Scientist: The target is octopus Glutaredoxin-C4: MGNIEELVLSKINSKKVVIFSKSFCPFCSKAKQAFKDHIGSIITPDDYEVMELEDHPDAEKILDYLLDFTGSRTVPRVFINGVCIGGGDETVRLNCAGDLRRQLEM

The starting nanobody, numbered sequentially like the target, is: QVQLQESGGGLVQAGGSLRLSCAGSGRTSSINVMAWFRQAPGKEREFVSSIHIKFGLAVYRDSVKGRFTIARDNAANAVYLQMNSLKPEDTAVYYCAAQLRGSVELYWGQGTQVTVSS

Folding the sequences together gives this model.
């Protein structure tokens, strides 16, 4: 568990936006699109990273750690500035309200 | 439940330094992340810095990198924000926030005023 914990924490603190995702998941696609609308204006592509889990050898261990960390093992799990903001529905709601733009401008 | 109390704010001349403290009480062993935000009059609250409590990994707003340092003192259940080379633009109420293990909810302190005079 230490290697998984270090992997996840390194990842979420290395970029402004980090999404743990499965590429076939519709909620993950919605979350990604919410951030892509801001790439090239508020954030650069270098500020944004997606970790796709469906073929990751440690996917279940990563999801188990995300459950412990955030209260859910569902994807997407979305982090801004090292802080989890929730999943796809929360991300879309924040974006529609203009709150996502504000968090990204930080 | 967690309660957060900031301290260390005040008036300082540009170029000066201040050290903010945020002390936690209650379920502090469940805190994963602590963060500093700030809000200037008439502006939106903005992110300043965060730190992961267990590993000490920190994130900074670009405009404060190299000037501000976030640090933790787990024995004291506290985090600190060392603010050096302060500018008038840093004038704001500074808020401490905490995110607990197993939740995405943020707990907020009451804020401490930092005023940087030219």
């Amino acid at each position: 568990m230490g290697n998984i914990e270090e992997l996840v924490l390194s990842k979420i603190n290395s970029k402004k936006v980090v999404i743990f995702s499965k590429s076939f998941c519709p909620f993950c696609s919605k979350a990604k699109q919410a951030f892509k609308d801001h790439i090239g204006s508020i954030i650069t592509p270098d500020d944004y990273e997606v970790m796709e889990l469906e073929d990751h050898p440690d996917a279940e261990k990563i999801l188990d750690y995300l459950l412990d960390f955030t209260g859910s093992r569902t994807v997407p799990r979305v982090f801004i500035n090292g802080v989890c903001i929730g999943g796809g529905d929360e991300t879309v709601r924040l974006n529609c309200a203009g709150d996502l733009r504000r968090q990204l401008e930080m | 439940q967690v309660q957060l109390q900031e301290s260390g704010g005040g008036l300082v001349q540009a170029g000066g330094s201040l050290r903010l403290s945020c002390a936690g009480s209650g379920r502090t062993s469940s805190i994963n992340v602590m963060a500093w935000f700030r809000q200037a009059p008439g502006k939106e609250r903005e992110f300043v810095s965060s730190i992961h409590i267990k590993f000490g990994l920190a994130v900074y707003r670009d405009s404060v990198k190299g000037r501000f340092t976030i640090a933790r003192d787990n024995a004291a259940n506290a985090v600190y924000l060392q603010m050096n080379s302060l500018k008038p633009e840093d004038t704001a109420v500074y808020y401490c926030a905490a995110q607990l293990r197993g939740s995405v909810e943020l707990y907020w302190g009451q804020g401490t005023q930092v005023t940087v005079s030219s």

Colleague: All structures and effects here are computed by comparing predicted interfaces, and none is measured.

Scientist: Could F55K+V59S cost the binder some of its grip on the target?

Colleague: No, the predicted grip tightens. In CDR2, Phe55 lies against the target's helical Glu5 and Leu9; lysine keeps the Leu9 contact and forms a salt bridge with Glu6. Val59 rests on target Asn13 and Asn81, whereas serine hydrogen-bonds to Asn13 and still touches Asn81. Either polar replacement may suit these polar neighbours, although framework Glu44 loses its salt bridge to target Arg102. This becomes the working design.

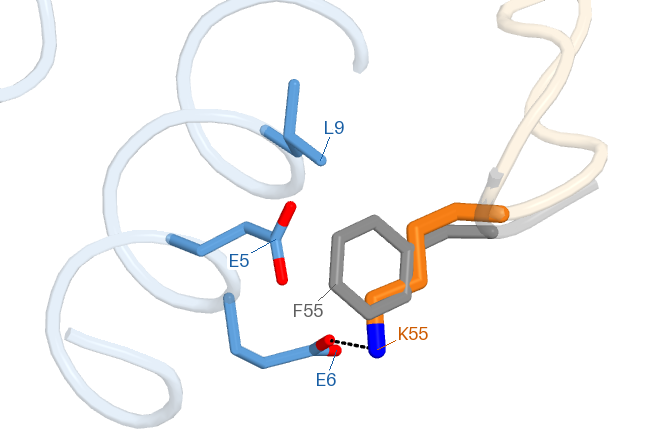
F55K is shown near Glu5, Glu6 and Leu9, with the old side chain gray, the new one orange and target residues blue. Here and below, any dashes link polar atoms that lie close in one sampled model; the text goes by what most predictions agree on, which may be fewer bonds.

Scientist: How does K55R+R101H change binding?

Colleague: It erodes predicted binding. Arg55 still touches target Leu9 and trades the salt bridge with Glu6 for one with Glu5. In CDR3, Arg101 loses its salt bridge to target Asp68, which the shorter, mostly neutral histidine hardly reaches. That seems the likelier cost, though binder residues 57, 59 and 61 also shed contacts. Neither replacement is kept.

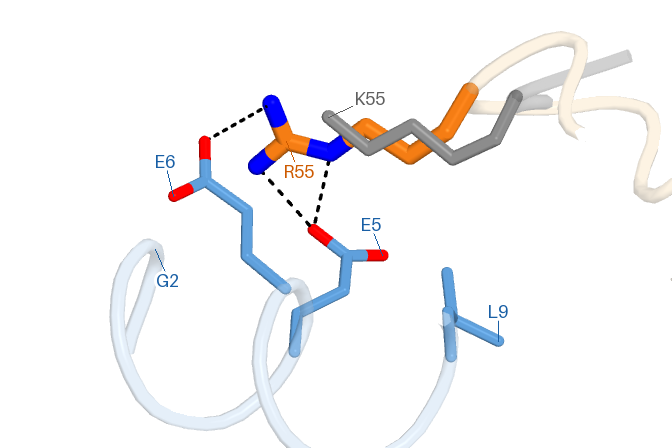
K55R is shown beside target Glu5, Glu6 and Leu9.

Scientist: Is H52F+Q99V+R101K an upgrade over the working design?

Colleague: No, it's a large predicted downgrade, with no reliable binding arrangement. CDR2's His52 normally contacts target Leu9 and Phe69, while CDR3's Gln99 hydrogen-bonds to the backbone of target Cys84. Valine's side chain cannot make that bond, and lysine may reach Asp68 differently from arginine, but the three effects can't be separated.

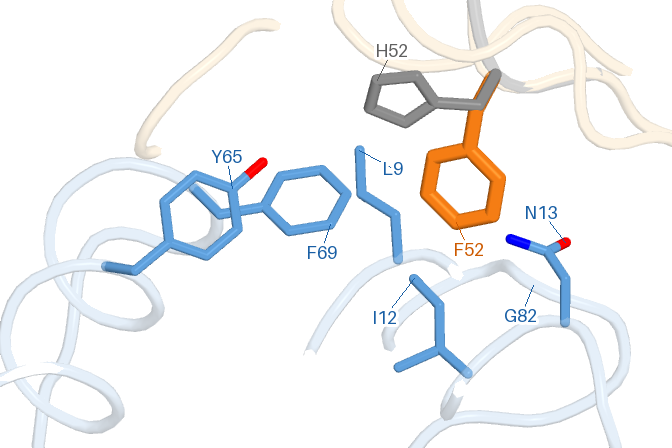
H52F is overlaid on the earlier pose near target Leu9, Ile12, Asn13 and Phe69.

Scientist: If the N32H+S50A variant were made, would it lose grip?

Colleague: Yes, its grip is expected to loosen sharply, and its placement becomes uncertain. In the working design, CDR1's Asn32 sits against target Phe69, and CDR2's Ser50 hydrogen-bonds to the backbone of target Asn81. Histidine may crowd the first site, and alanine lacks the hydroxyl for the second.

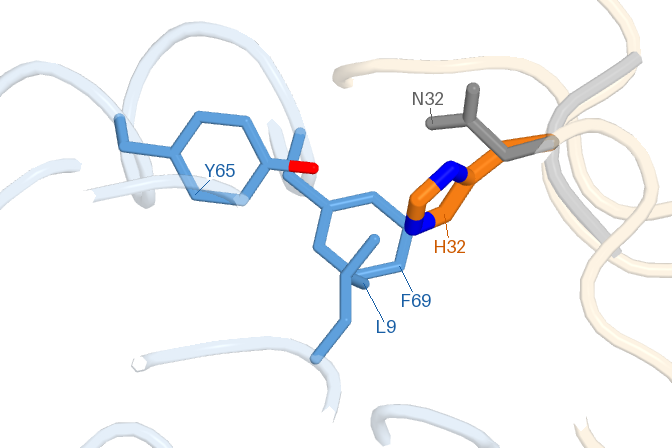
N32H is overlaid on the earlier pose near target Leu9, Tyr65 and Phe69.

Scientist: Would you expect A58Q+Q99Y to destabilise the complex?

Colleague: Yes, it is predicted to be severely destabilised, with no dependable geometry. Ala58 in CDR2 only grazes target Asn13. Tyrosine at 99 puts a bulky ring where glutamine's amide meets the target strand at Cys84, so it might disrupt that hydrogen bond, though Gln58 could also contribute.

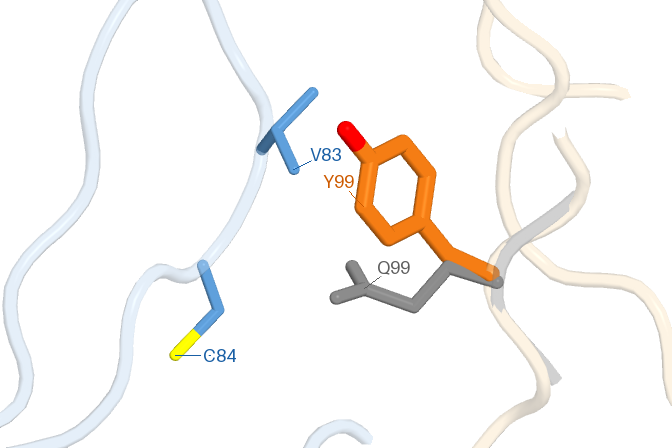
Q99Y is overlaid on the earlier pose beside target Val83 and Cys84.

Scientist: Is complex formation favoured or disfavoured by L57D+S59V?

Colleague: Strongly disfavoured in the prediction, which finds no convincing docking. CDR2's Leu57 covers target Leu9 and Asn13. Aspartate would put a negative charge against that leucine, on a helix already carrying Glu5 and Glu6. Valine gives up Ser59's hydrogen bond, but the starting design accommodates it, so I suspect the aspartate.

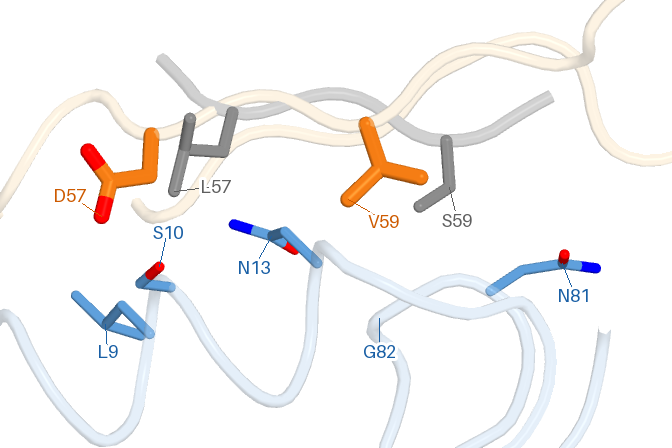
L57D and S59V are shown near target Leu9, Asn13 and Asn81.

Scientist: Could H52K+K54S+L57M weaken the binder's hold?

Colleague: Yes, the modelled hold weakens greatly, and the new contacts are unresolved. All three lie in CDR2. Lys52 would bring charge between the target's hydrophobic Leu9 and Phe69, Ser54 cannot keep lysine's salt bridge to target Glu5, and Met57 stays hydrophobic like leucine. The first two look more disruptive, but none is isolated.

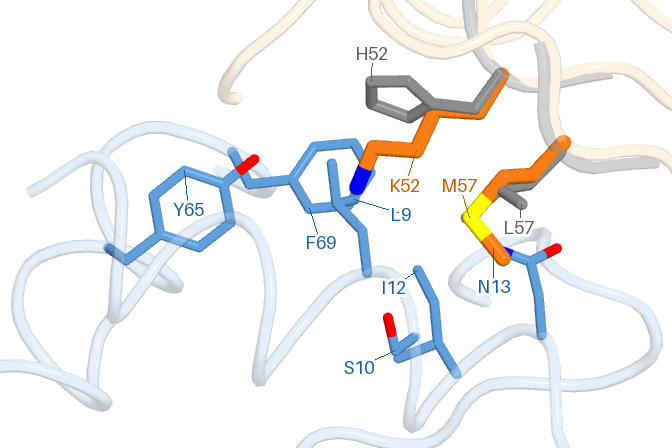
H52K and L57M are overlaid on the earlier pose near target Leu9, Asn13 and Phe69.

Scientist: Briefly, what does A58N+V104G do to binding?

Colleague: It erodes predicted binding heavily, leaving the binder without a settled position. CDR3's Val104 rests on target Cys84; glycine removes that side chain and may make the loop floppier. Ala58 makes so little contact that the interface says little about asparagine there.

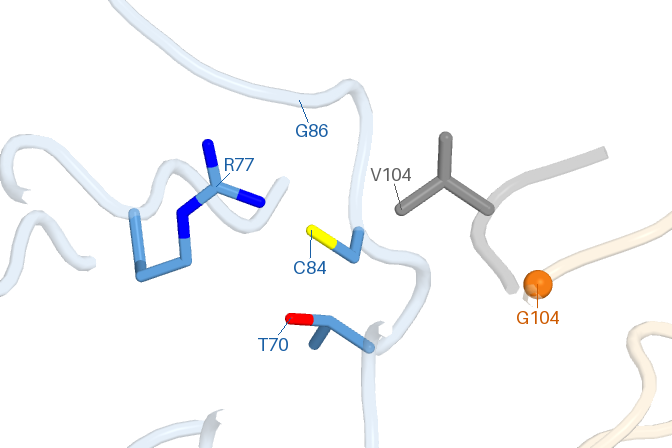
V104G is overlaid on the earlier pose near target Thr70, Arg77 and Cys84.

Scientist: Does S30D+S59V+S103G improve on the working design?

Colleague: No, it's a predicted sideways move, and isn't kept. CDR1's position 30 has no stable contact with either side chain, and CDR3's position 103 only brushes target Phe69, Thr70 and Gly71 either way. Val59 trades the hydrogen bond for packing against target Asn13, while Lys55 gains a salt bridge to target Glu5. Serine at 59 therefore looks dispensable.

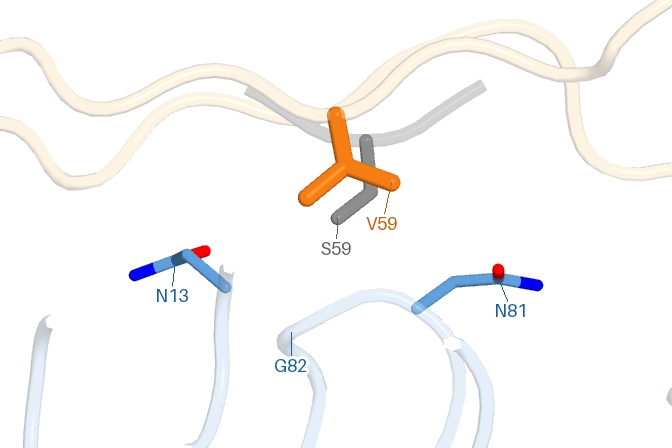
S59V is shown beside target Asn13, Asn81 and Gly82.

Scientist: Would a binder carrying S50Q+S59H+R101Y lose grip?

Colleague: Yes, the computed grip loosens drastically, and no trustworthy complex emerges. Two small serines that hydrogen-bond to the target's Asn81 backbone and Asn13 become larger residues, which may not fit. Tyrosine also lacks the charge with which Arg101 pairs with target Asp68.

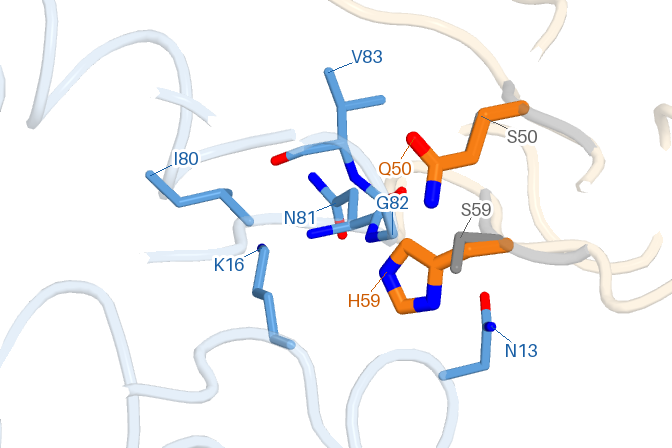
S50Q and S59H are overlaid on the earlier pose near target Asn13, Asn81 and Gly82.

Scientist: Should we expect H52F+G102M to destabilise the complex?

Colleague: No, the complex is predicted to be stabilised. Phe52 keeps histidine's contacts with target Leu9 and Phe69 and adds Ile12 and Asn13, plausibly filling a largely hydrophobic patch better. In CDR3, Met102 retains glycine's backbone hydrogen bonds to target Asp68 and Phe69 and adds packing against Asp68 and Gly71. Neighbouring Ser103 gains a backbone bond to target Thr70, though binder residues 57, 59 and 61 lose some contact.

Both replacements enter the working design. Phenylalanine's success in this pair points to Q99V or R101K as the earlier problem.

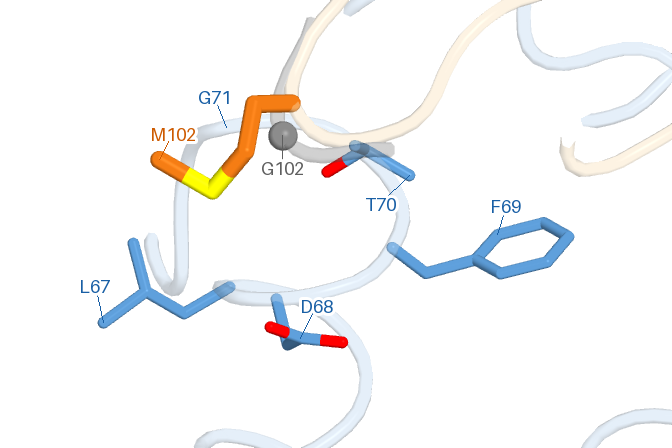
G102M is shown beside target Asp68, Phe69, Thr70 and Gly71.

Scientist: Does N32I+F52Y favour or disfavour complex formation?

Colleague: It strongly disfavours it in the model. Ile32 still touches target Phe69 but loses the hydrogen bond that Asn32 now makes to its backbone, and Ser103 loses its bond to target Thr70. Tyr52 keeps phenylalanine's contacts and even bonds to the backbone of target Gly82. The lost bonds or the cost of burying a hydroxyl may matter, but the contacts don't fully explain so large a drop.

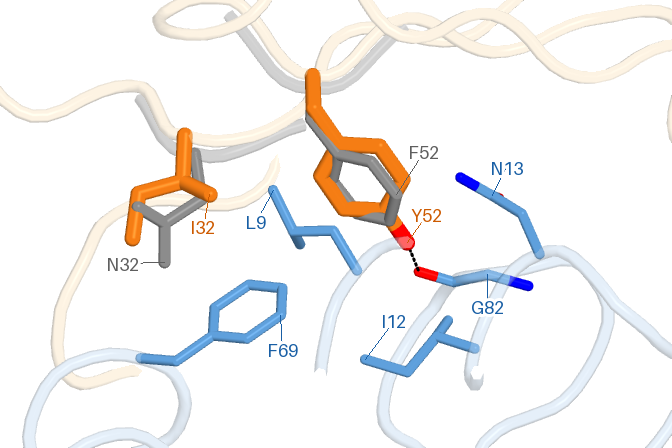
N32I and F52Y are shown near target Leu9, Ile12, Phe69 and Gly82.

Scientist: Might A58V+L106Y cost some grip?

Colleague: Yes, a great deal of predicted grip, and the binding geometry is uncertain. CDR3's Leu106 lies against target Val83, a hydrophobic pairing that the larger tyrosine might crowd. Val58 adds branching where alanine skims target Asn13, and could instead disturb CDR2.

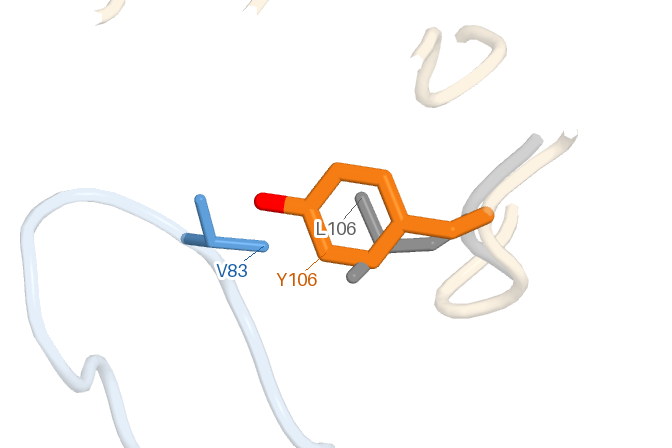
L106Y is shown beside target Val83.

Scientist: How does L57M+E105P affect binding?

Colleague: It boosts predicted binding, and both replacements are kept. Leu57 by now touches only target Leu9, while the longer, flexible methionine also reaches Glu6. The binder's position 105, in CDR3, has no lasting contact before or after, but proline may stiffen the loop. Adjacent Val104 gains target Ile85, although Val33 loses target Phe69 and Ser103 its bond to Thr70. Either replacement could be responsible.

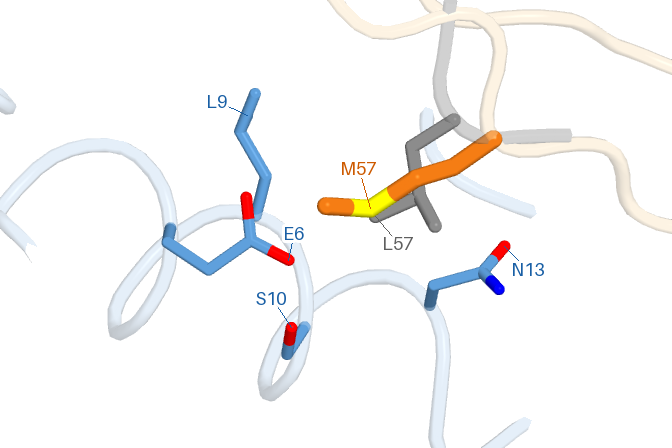
L57M is shown beside target Glu6, Leu9, Ser10 and Asn13.

Scientist: Is R101L+L106V an upgrade?

Colleague: No, it's a steep predicted downgrade, with no credible docking. Leu101 cannot form arginine's salt bridge to target Asp68, and Val106 may be too short to meet target Val83 as leucine does. Staying hydrophobic does not guarantee the same fit.

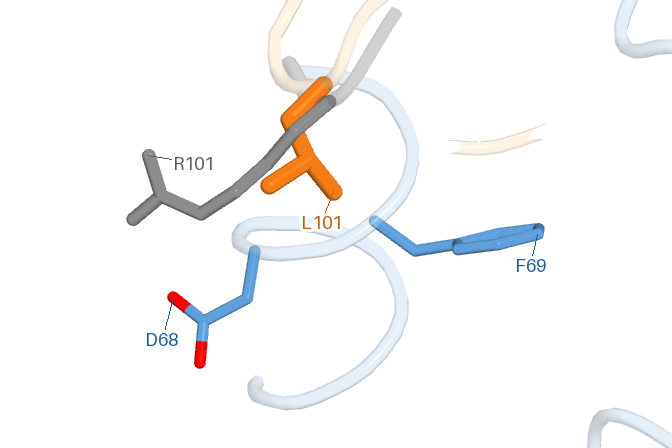
R101L is shown beside target Asp68 and Phe69.

Scientist: If K55S+S59G+V104T were made, would its grip slacken?

Colleague: No, its grip is expected to tighten, making it the working design. Ser55 gives up lysine's salt bridge to target Glu5 and hardly touches the helix. Gly59, like serine just before it, only skims target Asn13, but Ala58's backbone gains a hydrogen bond to that residue, perhaps because glycine lets CDR2 adjust.

Thr104, branched like valine, keeps target Ile85 but loses Cys84. Binder Glu44 gains contact with target Glu105, while Arg101 loses packing on Asp68 and Met102 its backbone bond to Phe69. With so many losses, the contacts explain the gain only partly.

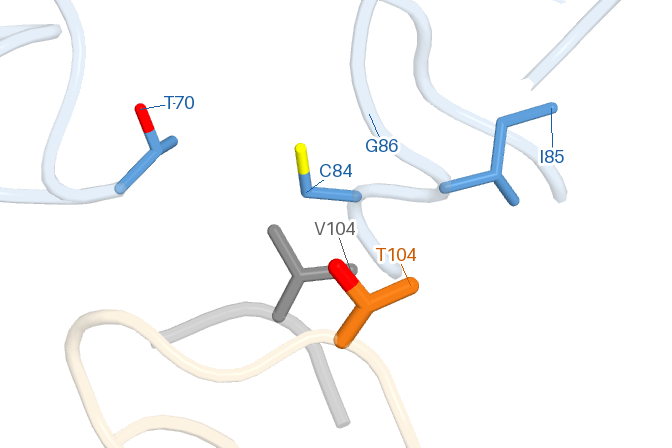
V104T is shown near target Thr70, Cys84 and Ile85.

Scientist: Would you expect M57Y+Q99R to make the complex less stable?

Colleague: Yes, far less stable in the prediction, with no well-defined arrangement. Met57 now lies along target Met1, Glu6, Leu9 and Ser10, a surface that a rigid ring may follow poorly. Gln99 touches target Val83 and bonds to the Cys84 backbone, where arginine may be too long.

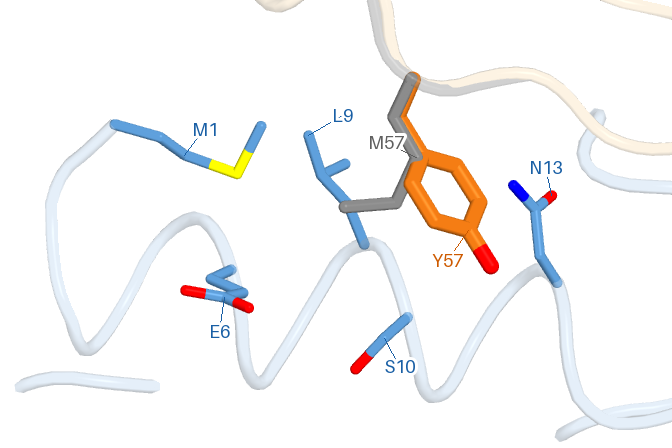
M57Y is overlaid on the earlier pose near target Met1, Glu6, Leu9 and Ser10.

Scientist: Is complex formation helped or hindered by S55T+R101G?

Colleague: Greatly hindered in the model, which cannot place the binder reliably. Threonine adds just a methyl group at a position with little contact. Glycine removes Arg101's salt bridge and side-chain reach to target Asp68, making it the likelier cause.

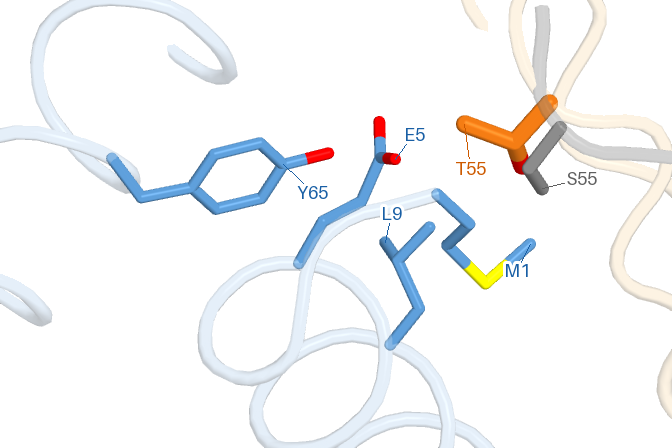
S55T is shown near target Met1, Glu5 and Leu9.

Scientist: Which design comes out best overall?

Colleague: The one carrying H52F+F55S+L57M+V59G+G102M+V104T+E105P relative to the start. It has a confidently modelled interface and far better predicted binding: QVQLQESGGGLVQAGGSLRLSCAGSGRTSSINVMAWFRQAPGKEREFVSSIFIKSGMAGYRDSVKGRFTIARDNAANAVYLQMNSLKPEDTAVYYCAAQLRMSTPLYWGQGTQVTVSS

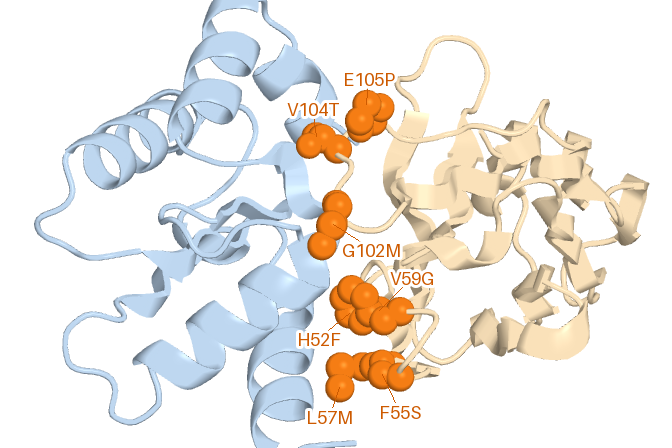
The final complex shows the target in pale blue, the binder in pale orange and side chains that differ from the start as orange spheres.

Scientist: So what does this target want from a binder?

Colleague: The predictions favour hydrophobic cover held in place by specific polar contacts. The binder's Phe52 spans target Leu9, Ile12, Asn13 and Phe69, with flexible Met57 along the same helix as Leu9. Met102 meets target Gly71, branched Thr104 meets Ile85, and framework Phe37 and Phe47 touch target Met106 and Asn81, respectively.

For polar anchors, they favour arginine at 101 against target Asp68, glutamine at 99 against the Cys84 backbone, and asparagine at 32 against the Phe69 backbone. Every variant replacing one of these fares worse, as does every one replacing Ser50 or Leu106. Small residues suffice at 55 and 59.

The predictions argue against charge at 52 or 57, tyrosine at either, enlarging Ala58, and stripping the side chain from 104. Since replacements always come in groups, each of these position-level lessons remains an inference.